# Side-chain changes in a nanobody designed against a Polarella transglutaminase-like protein

The target is a transglutaminase-like domain-containing protein from Polarella glacialis, possibly represented here by a single domain. Its binding site combines loops with parts of neighbouring helices and strands, and the binder is a 126-residue nanobody (VHH).

Target sequence: MAKKIAKSQSRPRGPQRSSAPVKAKQRRPSLQASLTMAEEKPLSGIKCPGDIQDMLDKLPYDASYYCRSVKQTLQLKQGHCFAGALLGAHCLTRLGYPPLVVSMLADPSLDDSHAIAVYQKDGLWGSVSKSNYTGVRGRDPVYKSVRELVMSYYNFYCNKEGIKTLVAHSAPINLNKVDRAQEWVYRTDVKNGARKVDKATECWTKKLLPKSFTRSKLTVLKGTTLKGQVLGANKAGLFKTAC

Starting binder: QVQLQESGGGLVAAGGSLRLSCAASGNTSSIRITGWYRQAPGKERELVASISGFGHANYADSVKGRFTISRDNAKNTVYLAMASLKPEDTAVYYCAALVPKTWNEAYRPGDEFDYWGQGTQVTVSS

The predicted pose of the binder on its target:
Amino acid sequence: MAKKIAKSQSRPRGPQRSSAPVKAKQRRPSLQASLTMAEEKPLSGIKCPGDIQDMLDKLPYDASYYCRSVKQTLQLKQGHCFAGALLGAHCLTRLGYPPLVVSMLADPSLDDSHAIAVYQKDGLWGSVSKSNYTGVRGRDPVYKSVRELVMSYYNFYCNKEGIKTLVAHSAPINLNKVDRAQEWVYRTDVKNGARKVDKATECWTKKLLPKSFTRSKLTVLKGTTLKGQVLGANKAGLFKTAC
Amino acid sequence: QVQLQESGGGLVAAGGSLRLSCAASGNTSSIRITGWYRQAPGKERELVASISGFGHANYADSVKGRFTISRDNAKNTVYLAMASLKPEDTAVYYCAALVPKTWNEAYRPGDEFDYWGQGTQVTVSS
């Protein structure tokens, strides 16, 4: 049997299992429902969300835009923001949280969008986040709502000109509900192992500002504030390939 | 699938005005940016204006101050208001839509648009 069902906790899984007899009935013989010992090693010391963020901060930035599974990210030892959100969400499941992701949408004529892995502790929202931008990294669980958490990024989510670009966010998306086979974790036989969840995180429903708001009223980040957002950034990670 | 249908082209005297419409149908929620291109005979097509799904507009220098792009989300329609028209504005005008393969990727200058309308002729007489 045994996959975890997301229902009783905010997450879960199906009959691919472990205790399920390991049988060669699959059309995808390379898909493996476990990580190797080498892939597990970087995750073994994680005790709290802060440890996840430390790991993500040290992960070299992947300049590609392939929608990589967690296993692919661990094999490559590099990750961009989406791959980092998936790796973060997977690590959160090891701490007993459901694998939730929130998309943070920028105006596509101005900036790239972002994904964060989110969790609730004692009813308050926090995040882990892989970003070249220092102000777009993880948040401690002190936010009463997903909107409050997302808006904590607003004033520091900017393009190279310092223009603030966030416009919307998604609801929390449980990756195991949109991808019950957990291909977002384990699939390696295609370049885009996480394609199913990538499509599901495309969401525009939670506008940040009222329709009447005009962008001309926003201040632009300048000087050391702007330079601080890219301190230590990998320049190659700003150069992207379409998935 | 996205389908784009232009309308509003025609003949107009120099100094006149026209308003082009681009109606989108099909999977319109996937469109990130709608643009207007033009192509005069013997010339390469050029992007003259674009607008994001959130209303941010960009213009080629040759049309700034004379052309205005706008959108009506309820009608899935993008407009190009063209004023102070010059004979140099004579071209076939095409509506185009960008549907990037990854949801998080911004438009970058030079990116190819994915869907195209059939074009509408604008002729500005001297």
């Amino acid at each position: 049997m045994a996959k975890k069902i997301a229902k009783s906790q905010s997450r879960p899984r199906g009959p691919q299992r472990s205790s399920a007899p390991v049988k060669a009935k699959q059309r995808r013989p390379s898909l493996q429902a476990s990580l190797t010992m080498a892939e597990e090693k970087p995750l073994s010391g994680i005790k709290c969300p802060g440890d996840i963020q430390d790991m993500l901060d040290k992960l070299p930035y992947d300049a590609s835009y392939y929608c990589r599974s967690v296993k692919q990210t661990l094999q490559l030892k590099q990750g961009h923001c989406f791959a980092g959100a998936l790796l973060g969400a997977h690590c959160l499941t090891r701490l007993g949280y459901p694998p939730l992701v929130v998309s943070m949408l920028a105006d596509p004529s101005l900036d790239d969008s972002h994904a964060i892995a989110v969790y609730q502790k004692d009813g308050l929202w926090g995040s882990v986040s892989k970003s070249n931008y220092t102000g777009v990294r993880g948040r401690d669980p002190v936010y009463k709502s997903v909107r409050e958490l997302v808006m904590s990024y607003y004033n520091f989510y900017c393009n190279k000109e310092g223009i603030k670009t966030l416009v919307a966010h998604s609801a929390p998306i449980n990756l195991n509900k949109v991808d019950r086979a957990q291909e977002w974790v384990y699939r390696t036989d295609v370049k885009n192992g996480a394609r199913k969840v990538d499509k599901a995180t495309e969401c525009w429903t939670k506008k940040l500002l009222p329709k009447s708001f005009t962008r001309s009223k926003l201040t632009v980040l300048k000087g050391t504030t702007l330079k601080g957002q890219v301190l230590g950034a990998n320049k190659a990670g700003l150069f992207k390939t379409a998935c | 699938q996205v389908q784009l249908q232009e309308s509003g082209g025609g003949l107009v005297a120099a100094g006149g005005s026209l308003r082009l419409s681009c109606a989108a149908s099909g999977n319109t929620s996937s469109i990130r940016i709608t643009g207007w291109y033009r192509q005069a005979p013997g010339k390469e097509r050029e992007l003259v204006a674009s607008i994001s799904g959130f209303g941010h507009a960009n213009y080629a220098d040759s049309v700034k101050g004379r052309f205005t792009i706008s959108r009506d989300n309820a009608k899935n329609t993008v407009y190009l208001a063209m004023a102070s028209l010059k004979p140099e504005d004579t071209a076939v005008y095409y509506c185009a839509a960008l549907v990037p393969k990854t949801w998080n990727e911004a438009y970058r200058p030079g990116d190819e648009f994915d869907y195209w309308g059939q074009g509408t002729q604008v002729t500005v007489s001297s």

The site includes the target's acidic D107–S113 loop and the helical residues D198, T201 and E202. Numbering runs sequentially along each chain, without an antibody scheme. All structures are predicted, and every binding outcome is computed from them rather than measured.

## 1. I33T

Once I33T is introduced, the predicted interaction between binder and target weakens. In CDR1, I33 lies against the target's P108 and S109, whereas the threonine variant cannot be placed reliably. A smaller, more polar side chain probably covers the proline ring less well.

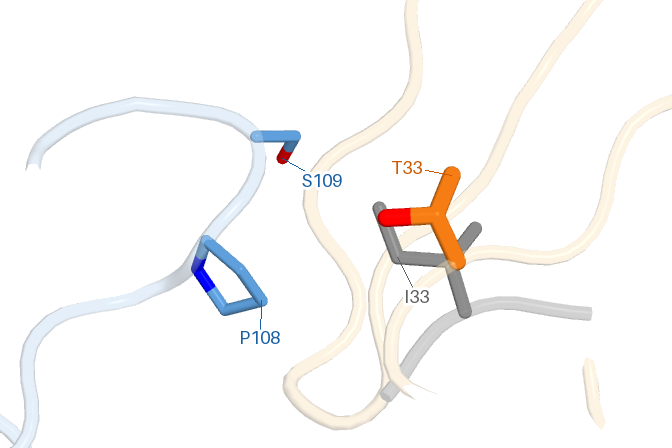
I33T beside target P108 and S109, with the old side chain gray, the new one orange and target residues blue. The close-ups each come from a single predicted structure, whose polar contacts are dashed; the text counts only contacts that most of the models share.

## 2. F54V/H56P

With F54V/H56P, the modelled association seems to deteriorate. In CDR2, F54 touches the target's L105, D107, P108, V167 and K207, and H56 meets its L110. The variant has no dependable binding geometry. Valine offers less nonpolar surface and proline restricts the backbone, so either change could be responsible.

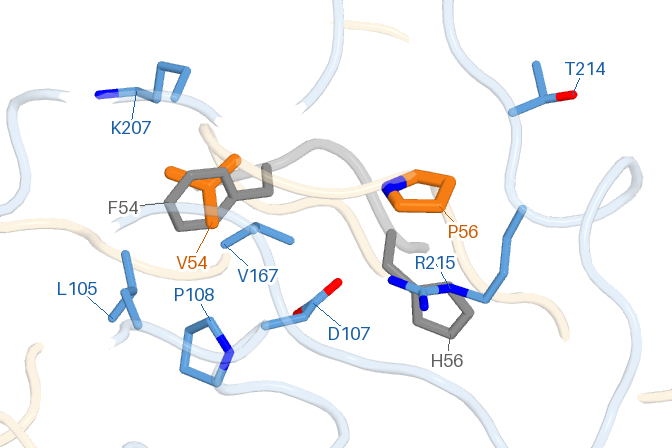
F54V/H56P with target residues including L105, D107, P108, V167 and K207.

## 3. G53L

The binder bearing G53L is predicted to outperform the starting design by a wide margin. G53 in CDR2 has no consistent target contact, while leucine reaches the target's P108 and W204. The binder shifts, and its A106 leaves P108. Leucine plausibly helps by filling space beside two nonpolar rings, and the change is carried forward.

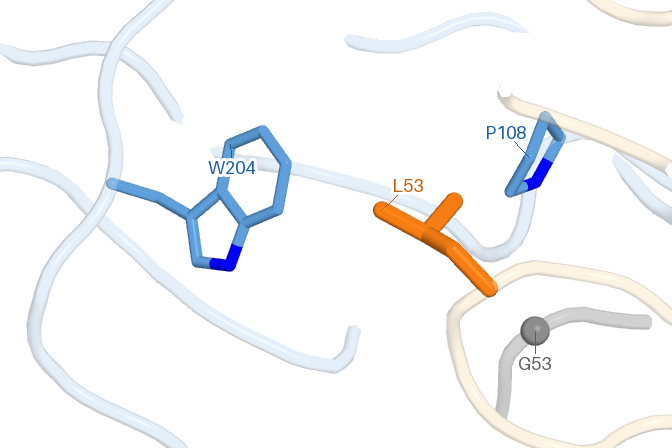
G53L with target P108 and W204.

## 4. G110A

G110A sharply lowers predicted affinity relative to the best design so far. This CDR3 glycine makes no persistent contact with the target, yet the alanine variant lacks a trustworthy placement. Contacts do not explain the result, but the loop may need a backbone shape that glycine adopts more easily.

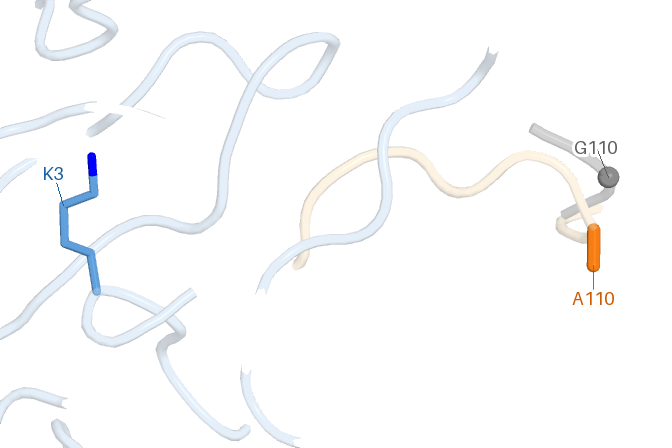
G110A with target K3.

## 5. Y107K

The Y107K variant is expected to bind much less tightly than the best design so far. Y107 in CDR3 forms a main-chain hydrogen bond with the target's P108, while lysine holds no lasting contact. As the binder moves, its W103 gains target W204 but loses contact with E202 and a hydrogen bond to D198, and its F54 leaves target A168. Since lysine has the same backbone atoms, the tyrosine ring may serve to position the loop.

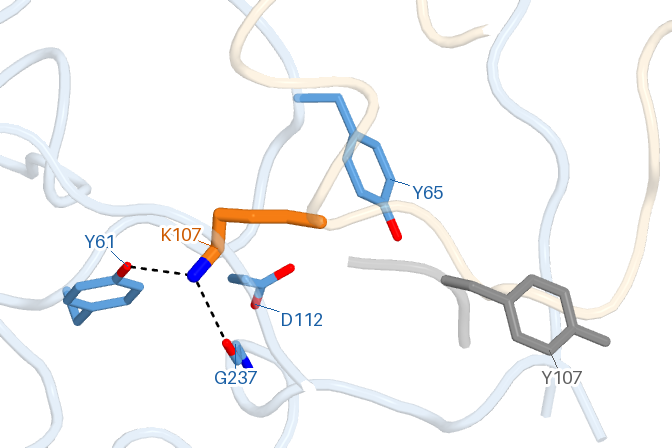
Y107K with target Y61, Y65, D112 and G237, the old binder laid onto the new pose.

## 6. W103N/E105I

If the binder undergoes W103N/E105I, its complex is predicted to form far less readily. W103 in CDR3 contacts the target's S103, L105, S113, A115 and E202 and hydrogen-bonds to D198 and T201, while E105, in the same binder loop, only grazes target D112. No convincing arrangement emerges for the variant. Losing the broad indole ring is a likely cause, although the two changes are not separated.

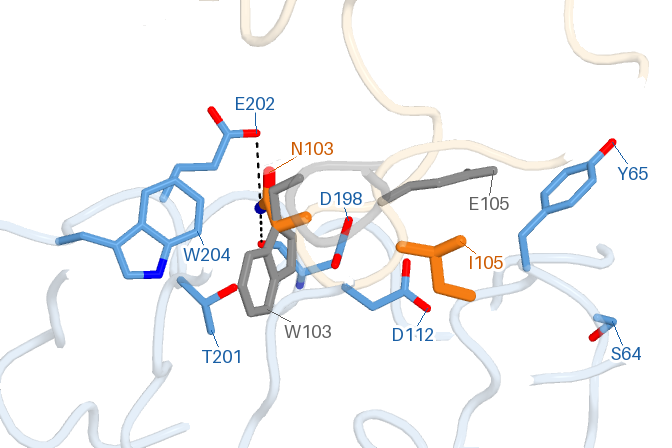
W103N/E105I with target residues including Y65, D112, D198, T201 and E202.

## 7. P109V

Once P109V is introduced, the computed interaction weakens. P109 in CDR3 has no regular target partner, and valine merely brushes target T241. In the shifted complex, binder A106 and R108 gain target P108 and F239, respectively, while F54 and W103 lose target A168 and A115. This exchange gives no clear explanation, though proline's rigidity may help shape the loop.

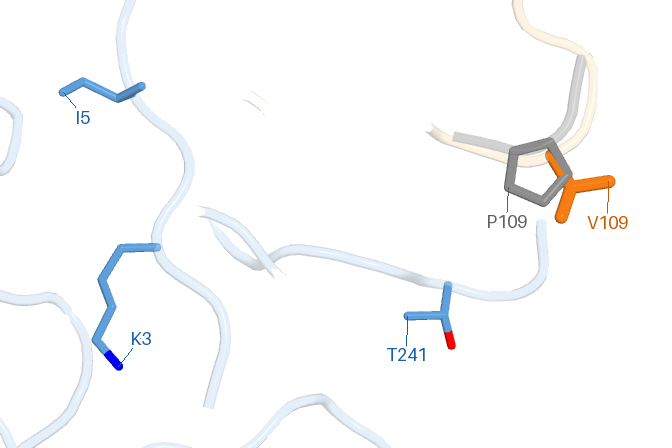
P109V with target K3, I5 and T241.

## 8. A106L

With A106L, the predicted association seems to deteriorate severely. A106 in CDR3 nestles against the target's D111 and D112, with a backbone hydrogen bond to the latter. The leucine variant's position on the target is uncertain, suggesting too little room for a larger side chain.

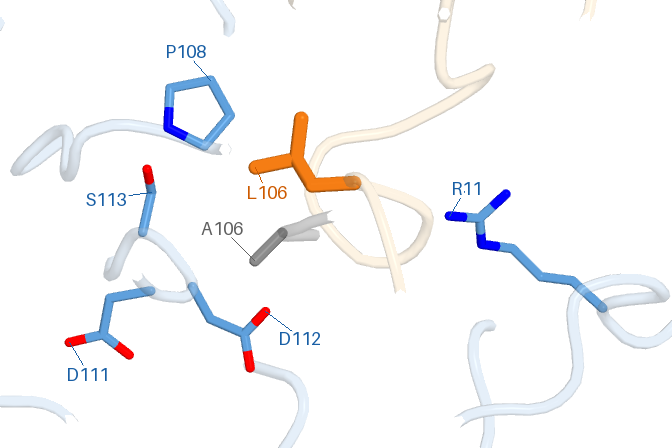
A106L with target residues including P108, D111, D112 and S113, the variant laid onto the earlier design's pose.

## 9. R32I/F113E

The binder bearing R32I/F113E is predicted to fall far short of the best design so far. R32 in CDR1 rests on the target's P108 and forms a salt bridge with E202, whereas F113 in CDR3 makes no sustained target contact. The variant does not dock reliably. Removing a positive charge and adding a negative one could both be costly near an acidic site, as could disturbing support for CDR3, but neither change is tested alone.

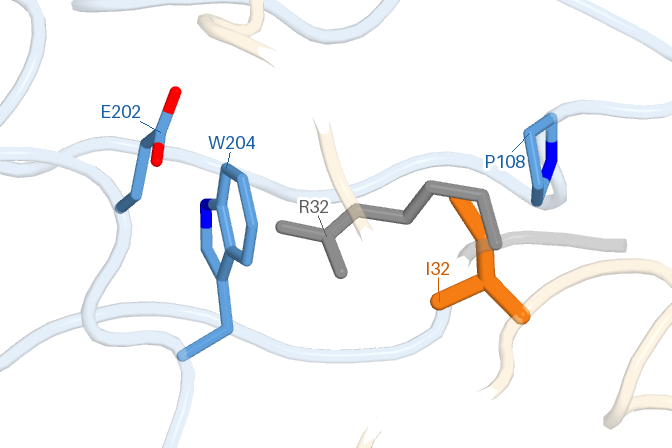
R32I with target P108, E202 and W204.

## 10. W103H

W103H lowers predicted affinity. In a shifted complex, histidine still touches the target's D198, T201 and E202, hydrogen-bonds to D198 and gains F82. However, it loses tryptophan's contacts with target S103, L105, S113 and A115, along with the hydrogen bond to T201. As with asparagine, a smaller polar side chain appears unable to replace the indole's broad surface.

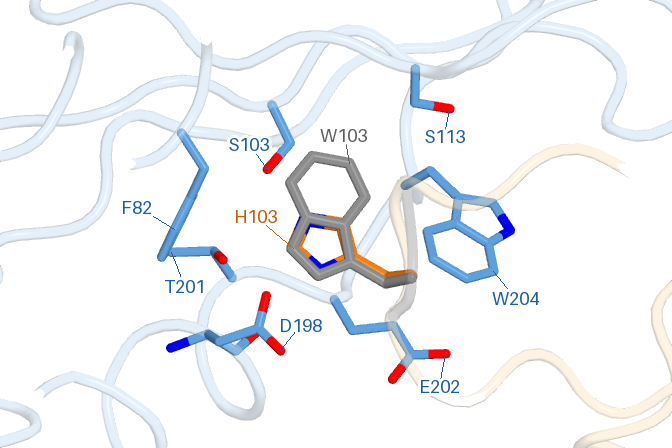
W103H with target residues including F82, S113, D198, T201 and E202.

## 11. P100R/D111T

The P100R/D111T variant is expected to bind more tightly than the best design so far. Neither original CDR3 residue engages the target consistently, nor does the new T111. R100, however, forms salt bridges with target D198 and E202 and hydrogen-bonds to T201 and the D198 backbone. The binder shifts, and its W103 trades target S103, S113 and A115 for H80, C81 and F82.

Arginine's charge pairing is a plausible explanation, but removing the binder's aspartate may also contribute. Both changes are carried forward.

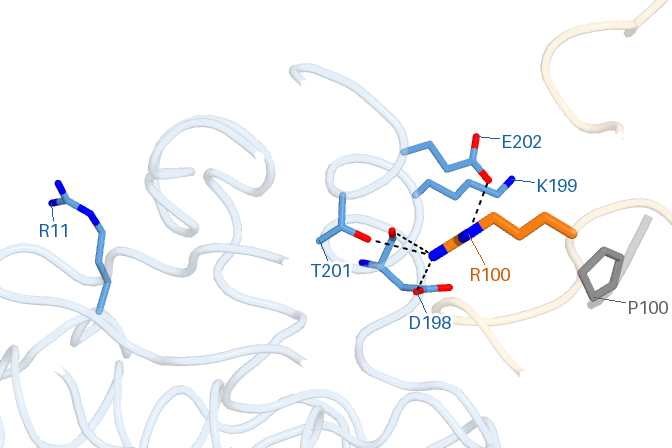
P100R with target residues including D198, K199, T201 and E202.

## 12. E105S

If the binder undergoes E105S, its complex is predicted to form more readily. E105 now lies against the target's Y65, whereas serine only skims its P108. Binder R32 gains a salt bridge with target E202, while H56 loses a hydrogen bond to target S109 and A106 leaves target D111. Shedding bulk and negative charge near the acidic loop may account for the gain. This change is retained.

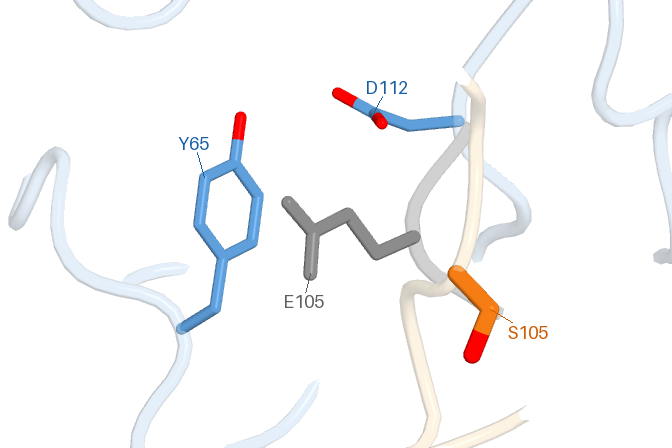
E105S with target Y65 and D112.

## 13. A106E

Once A106E is introduced, the modelled interaction weakens greatly. Alanine fits against the target's P108, D112 and F239, but glutamate only lightly touches P108, D112 and S113. Binder P109 gains target K240, yet the R32 salt bridge to target E202 and the Y107 main-chain bond to target P108 disappear. Together with A106L, this suggests a size limit, perhaps compounded here by repulsion from target D112.

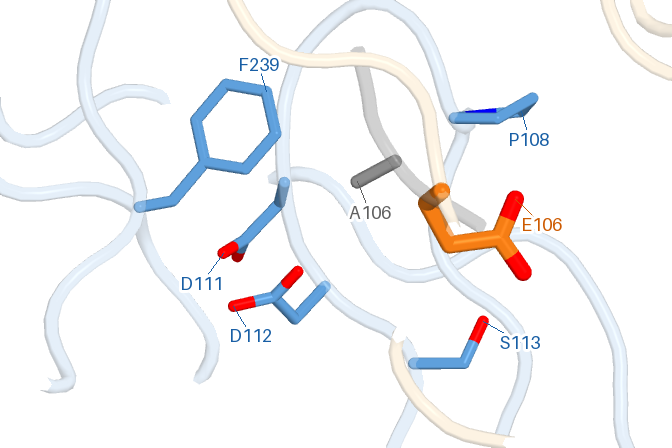
A106E with target P108, D111, D112, S113 and F239.

## 14. N58M

With N58M, the predicted association seems to hold at about the same level. N58 in CDR2 has only marginal contact with the target's S109. Methionine sits more fully against it, and binder H56 regains its hydrogen bond to that serine. These additions bring no evident benefit, and the change is not retained.

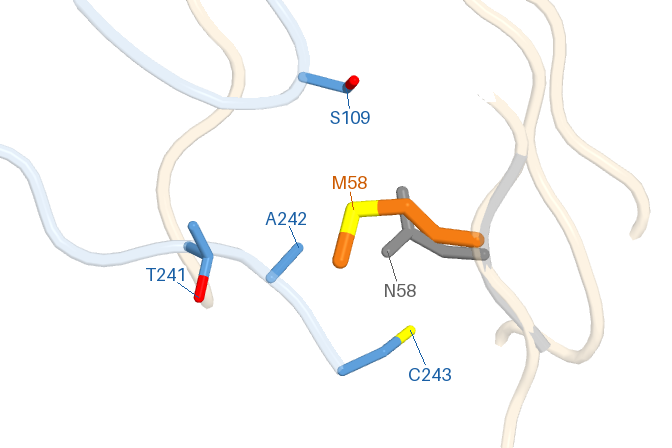
N58M with target S109, T241, A242 and C243.

## The resulting design and what the target favors

The best design overall is candidate 12, carrying G53L/P100R/E105S/D111T. It is predicted to bind far better than the starting nanobody, with moderate confidence in the modelled interface.

Final binder: QVQLQESGGGLVAAGGSLRLSCAASGNTSSIRITGWYRQAPGKERELVASISLFGHANYADSVKGRFTISRDNAKNTVYLAMASLKPEDTAVYYCAALVRKTWNSAYRPGTEFDYWGQGTQVTVSS

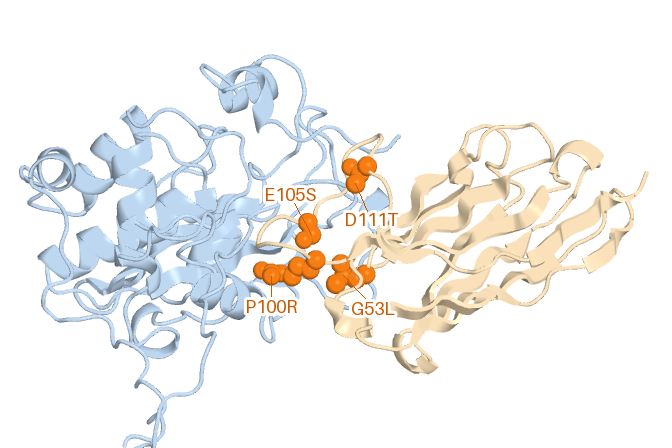
The whole final complex, with the target pale blue, the binder pale orange and side chains that differ from the start as orange spheres.

The predictions favor nonpolar cover for the target's P108, supplied by binder I33, L53 and F54. Around target D198 and E202 they favor positive charge, supplied by R100 and R32, although both were changed only alongside another residue. Binder position 103 suits a large aromatic side chain, with tryptophan finally contacting target Y65, H80, C81, F82 and S113.

Near target D112, which pairs with binder R108, the models prefer small, uncharged residues: serine at binder position 105 and alanine at 106. They also favor keeping binder Y107, P109 and G110, probably for the shape of CDR3. The changes to avoid are those that shrink the nonpolar contacts, crowd position 106, disturb that loop segment or bring negative charge toward the target's acidic residues.